Scientist: The target is a PIN family toxin from a Cyclobacteriaceae toxin-antitoxin system: MKNRAFIDTNIFLDLILDRGDFGSRVQKFLESSANRQVKLFTSVSCIQTIIYVLQKSNISPKVIRETIAKINLLVHLTQTNSEDIERAIQSEFKDLEDAILYQTAISNQCAYFITRNIKDFPKNFDKISVLLPEKF

The starting antibody Fv is: VH: QVQLVQSGAEVKKPGASVKVSCKASGYTFTDYAMNWVRQAPRQGLEWMGMINPYSGNARYAQKFKDRVTMTRDTSTSTVYMELSSLRSEDTAVYYCARSPMLGFYESLEYWGQGTLVTVSS VL: DIVMTQTPLSLSVTPGQPASISCRSSESLLTSRGASLLYWYLHKPGQPPQLLIYLVSNRASGVPDRFSGSGSGTDFTLKISRVEAEDVGVYYCMQALYSRKTFGGGTKVEIK

Where do they meet?

Colleague: On a largely helical surface. With each chain numbered sequentially, heavy CDR-H3 covers target L15, I16, K70 and L74. CDR-H2 meets target L17 to G20, CDR-H1 lies against target V63, and light CDR-L1 reaches target L40 and N72 to H76. These structures and all the outcomes are predictions, with no binding measured.

Scientist: What does heavy G103L do?

Colleague: Predicted affinity is about the same. The CDR-H3 glycine has no stable contact, and leucine only grazes target L15 and I16. Hydrogen bonds come and go elsewhere, and the start remains the running best.

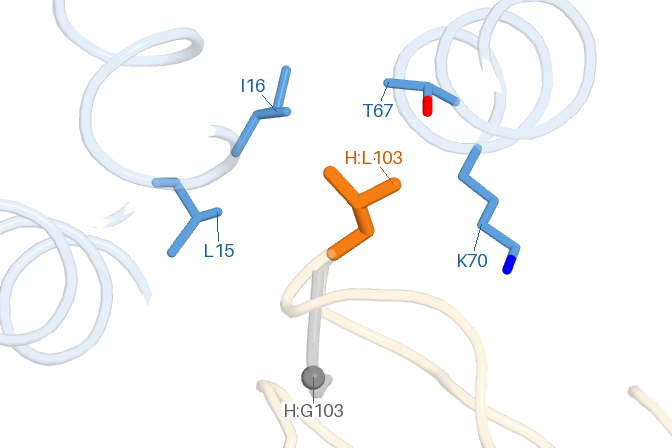
Heavy G103L near target L15, I16, T67 and K70, with the old binder overlaid on the new pose; the old residue is gray, the new orange and the target blue. Dashes in these pictures mark polar contacts in a single prediction; the text counts only contacts that most of the models share.

Scientist: And heavy F104L + light S32D?

Colleague: This mutant is predicted to bind worse. In CDR-H3, phenylalanine rests against target L15, L30 and L74, whereas leucine reaches L15 and Q27. In CDR-L1, aspartate keeps serine's hydrogen bond to the target L40 backbone but loses those to L74 and H76. Either edit could be responsible.

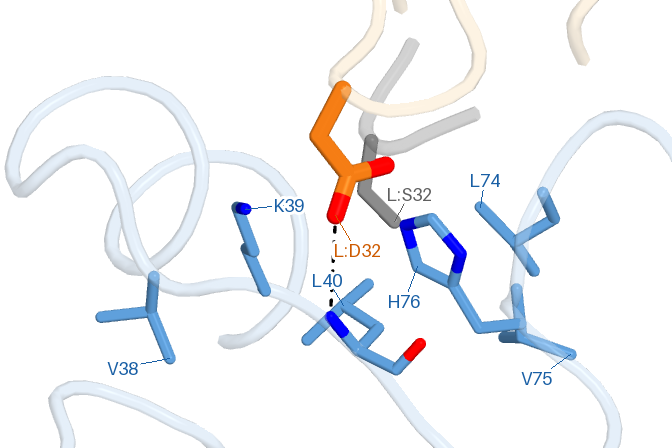
Light S32D with target K39, L40, L74 and H76.

Scientist: What about heavy D31K + M101Y?

Colleague: Predicted affinity is lower. Heavy D31, in CDR-H1, hydrogen-bonds to target S60 and touches V63, while lysine merely brushes S57 to I59. In CDR-H3, tyrosine gives up most of methionine's contact with target I16. Their effects can't be separated.

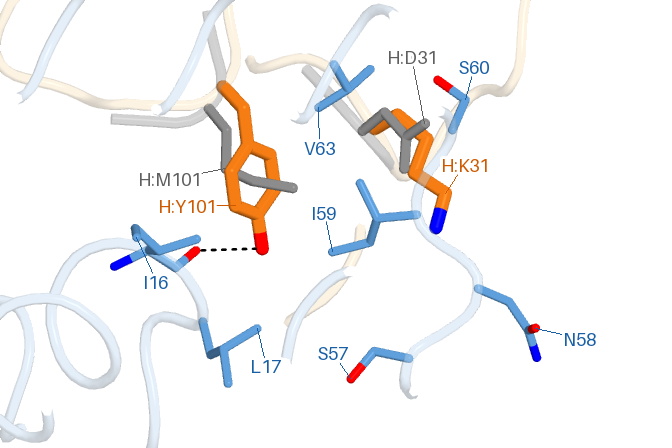
Heavy D31K + M101Y with target I16, S57 to S60 and V63.

Scientist: And heavy D31P alone?

Colleague: It is expected to reduce affinity. Proline still meets target V63 but cannot supply the hydrogen bond to S60, which suggests that this polar contact matters.

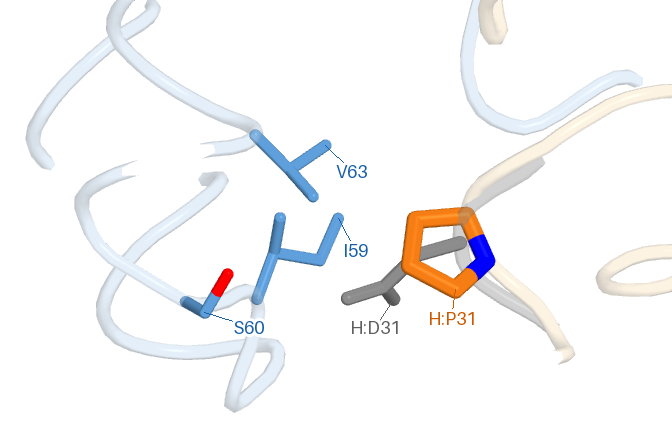
Heavy D31P with target I59, S60 and V63.

Scientist: How does light L55M fare?

Colleague: Predicted binding hardly moves. The longer methionine turns a glancing CDR-L2 contact with target L73 into closer packing, but light S32 loses its bond to the target L74 backbone. The start is still the running best.

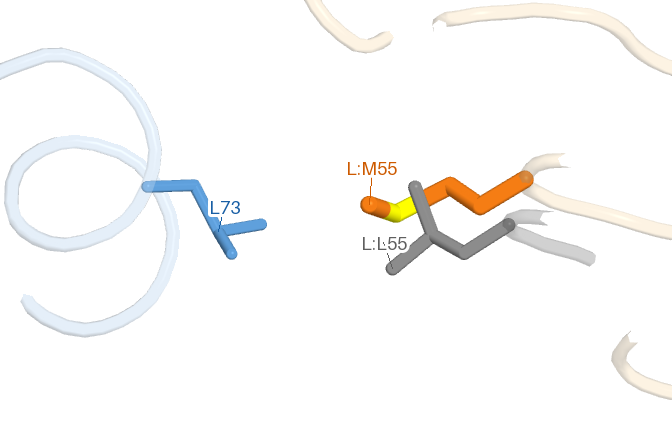
Light L55M beside target L73.

Scientist: What happens with heavy P53L?

Colleague: It is predicted to boost binding and becomes the running best. Neither residue makes a lasting target contact, but the CDR-H2 neighbours gain some: heavy N52 and S55 hydrogen-bond to the backbone of target I16 and D18 respectively, and heavy Y54 meets target S57. Removing proline's constraint may let the loop settle, although bonds to target E66 and L74 are lost elsewhere.

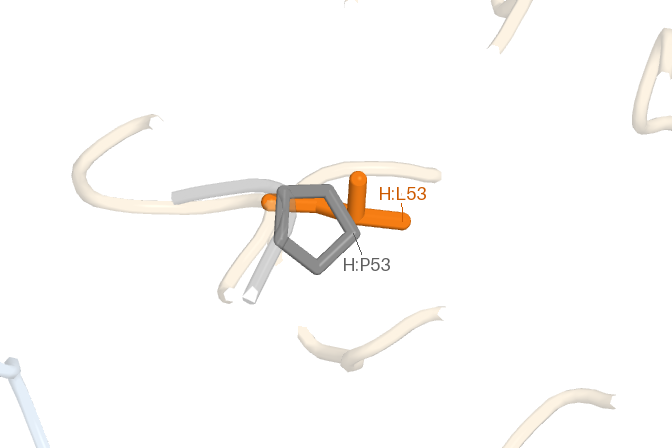
Heavy P53L, with no target residue close enough to draw.

Scientist: With that carried forward, what does heavy Y105L do?

Colleague: It leaves predicted affinity much as it is. This CDR-H3 tyrosine now lies against target K70, L73 and L74. Leucine keeps only K70, so the ring seems dispensable here.

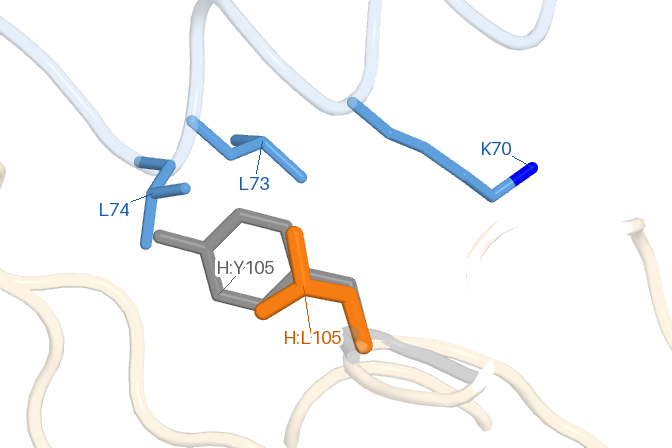
Heavy Y105L with target K70, L73 and L74.

Scientist: And heavy N52S?

Colleague: It is a comparable predicted binder. Asparagine bonds to the target I16 backbone and touches D18, while the shorter serine just skims L17 and D18. A new contact between heavy M101 and target V63 may compensate.

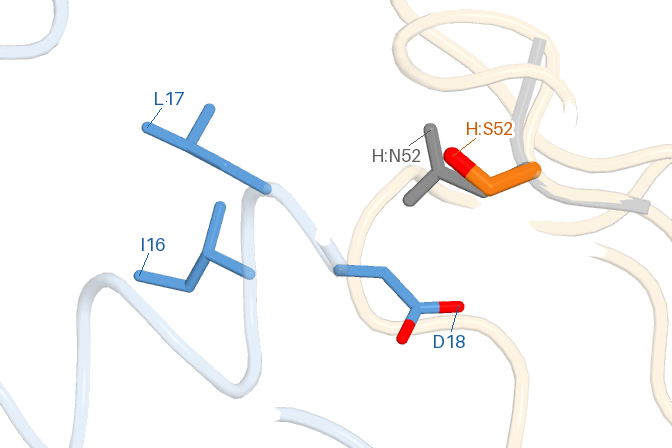
Heavy N52S with target I16, L17 and D18.

Scientist: What about heavy Y105H?

Colleague: No real change in affinity is expected. Histidine's ring preserves tyrosine's packing against target K70, L73 and L74. It adds hydrogen bonds with K70, to no evident benefit.

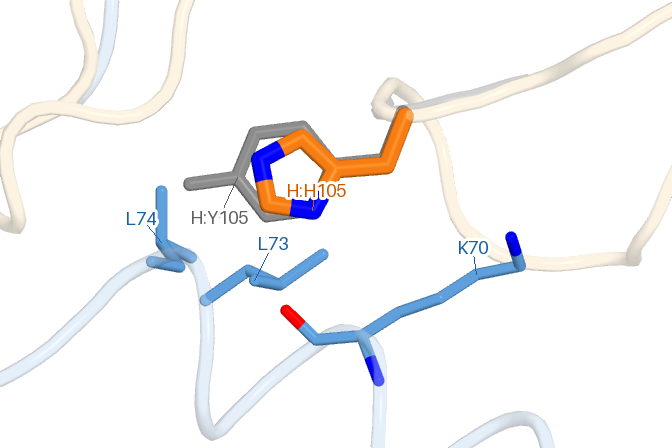
Heavy Y105H with target K70, L73 and L74.

Scientist: How about heavy E106D?

Colleague: Predicted affinity stays level. The CDR-H3 glutamate scarcely reaches target K70, whereas aspartate forms a salt bridge with it. The cost of taking water away from the charges may cancel the gain.

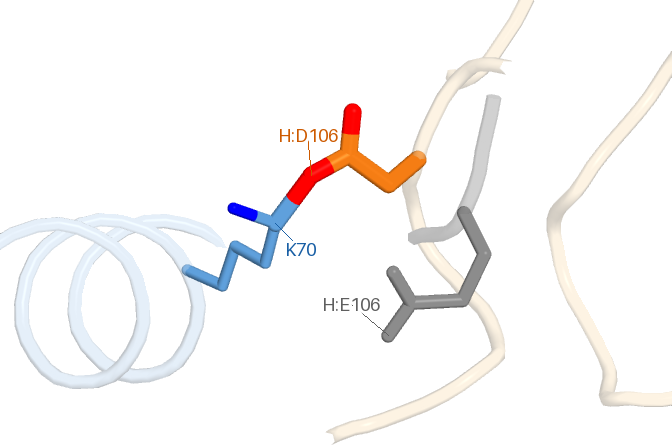
Heavy E106D beside target K70.

Scientist: And heavy Y105K?

Colleague: That is a poorer predicted binder. Lysine holds none of tyrosine's contacts, and heavy M101 and F104 lose target I16 and L74 respectively, though hydrogen bonds appear elsewhere. Since leucine and histidine are tolerated, the likely problem is a positive charge beside target K70 and its hydrophobic neighbours.

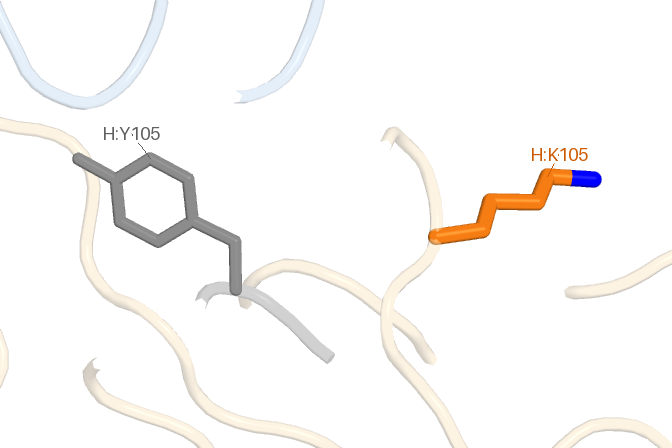
Heavy Y105K, with the old binder overlaid on the new pose and no target residue close enough to draw.

Scientist: What comes of heavy Y105I + light R33Y?

Colleague: The pair is predicted to diminish binding. Isoleucine retains the packing against target K70, L73 and L74. In CDR-L1, tyrosine covers target L73, V75 and H76 as arginine does, but lacks its hydrogen bonds to N72 and the V75 backbone. That loss is a plausible cause, though neither edit is seen alone.

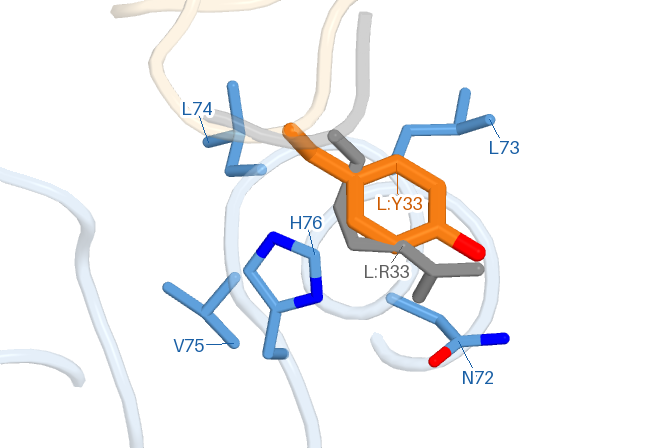
Light R33Y with target N72 to H76.

Scientist: And heavy Y54N?

Colleague: Predicted affinity drops. The CDR-H2 tyrosine spans target L17, S57 and I59 and hydrogen-bonds to S57. Asparagine appears too small to reach them, and heavy S55 also loses its bond to target D18. The running best still carries only heavy P53L.

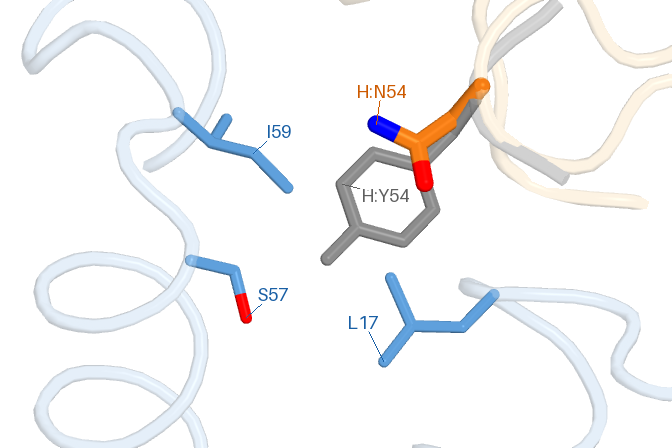
Heavy Y54N with target L17, S57 and I59.

Scientist: What about heavy M101G + G103L?

Colleague: This mutant is predicted to bind better and becomes the running best. Glycine surrenders methionine's contacts with target I16 and I59, but heavy L103 nestles against target L15, I16, T67 and K70, where the old glycine only brushed L15. The loop's other contacts shift, with heavy F104 leaving target L74. Heavy G103L alone is neutral in the starting design, so removing methionine may make room for leucine. However, heavy M101G is never isolated, and P53L is now present too.

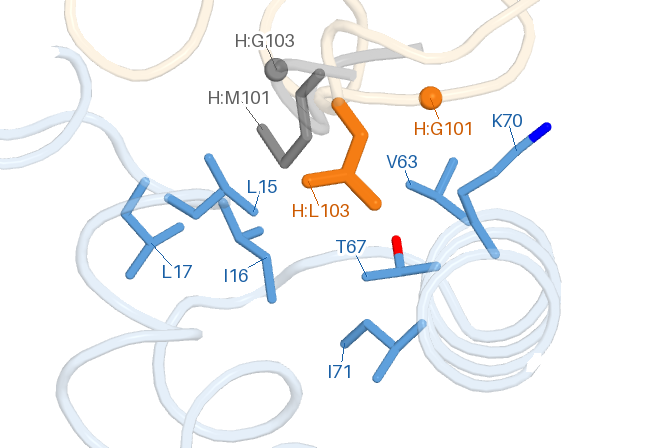
Heavy M101G + G103L with target L15, I16, V63, T67 and K70.

Scientist: On that background, what does light R100P do?

Colleague: It is expected to enhance affinity, and it is kept. Neither residue at this CDR-L3 position holds on to the target. The backbone of neighbouring light S99 gains a hydrogen bond to target E31, and heavy R59 switches its bond from target G23 to Q27. Meanwhile heavy L102 loses target I16, and heavy Y105 its bond to target Q27. Proline may steady the loop, but the contacts don't settle the cause.

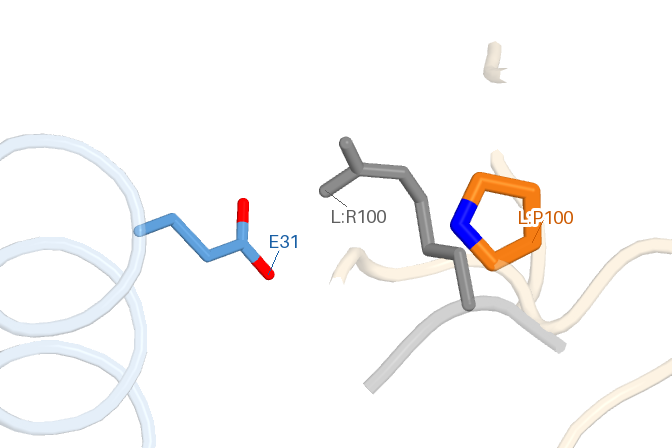
Light R100P near target E31.

Scientist: And light Y98F?

Colleague: Predicted binding is essentially unchanged, so tyrosine stays. Either ring in CDR-L3 rests against target E31, suggesting that the hydroxyl adds little.

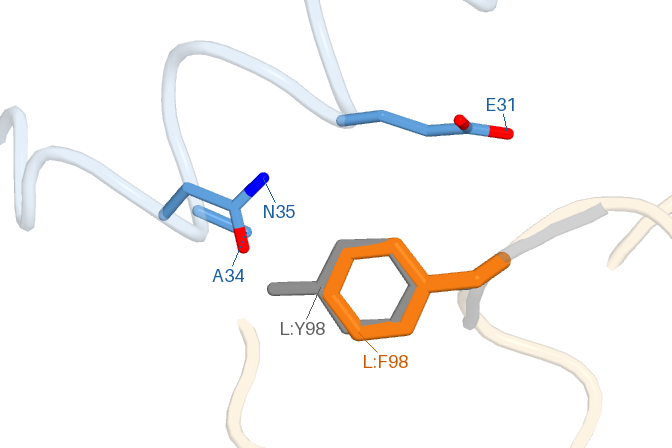
Light Y98F with target E31, A34 and N35.

Scientist: Which design ranks highest overall?

Colleague: Heavy P53L + M101G + G103L with light R100P, a far better predicted binder than the start, with a confidently modelled interface: VH: QVQLVQSGAEVKKPGASVKVSCKASGYTFTDYAMNWVRQAPRQGLEWMGMINLYSGNARYAQKFKDRVTMTRDTSTSTVYMELSSLRSEDTAVYYCARSPGLLFYESLEYWGQGTLVTVSS VL: DIVMTQTPLSLSVTPGQPASISCRSSESLLTSRGASLLYWYLHKPGQPPQLLIYLVSNRASGVPDRFSGSGSGTDFTLKISRVEAEDVGVYYCMQALYSPKTFGGGTKVEIK

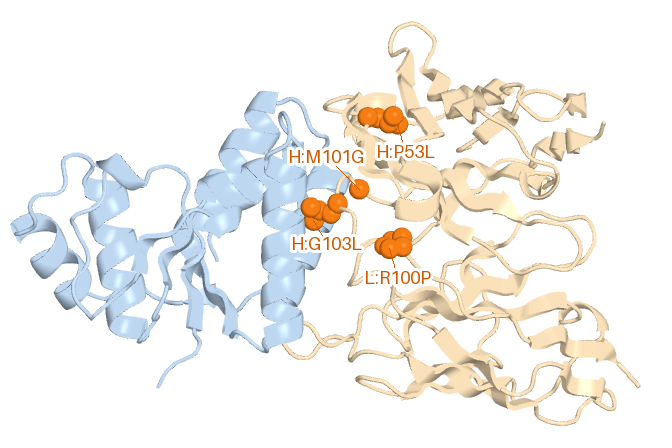
The whole final complex, with the target pale blue, the binder pale orange and side chains that differ from the start as orange spheres.

Scientist: So what does this target want from a binder?

Colleague: The predictions favor a hydrophobic centre bordered by hydrogen bonds. Centrally, heavy L103, paired with a small residue at heavy 101, covers target L15 and I16, while heavy Y105 meets target L15, L30, K70 and L74. Leucine and histidine also serve at heavy 105, at least before the CDR-H3 contacts shift.

Around that, they favor a hydrogen-bonding aspartate at heavy 31 for target S60, a large aromatic at heavy 54 for target L17 and I59, and probably arginine at light 33 for target N72. Leucine at heavy 53 and proline at light 100 seem to help indirectly, through loop shape.

They argue against lysine at heavy 105, proline at heavy 31 and asparagine at heavy 54. From paired edits only, they also suggest caution in replacing heavy F104 or light S32, or in putting tyrosine at heavy 101.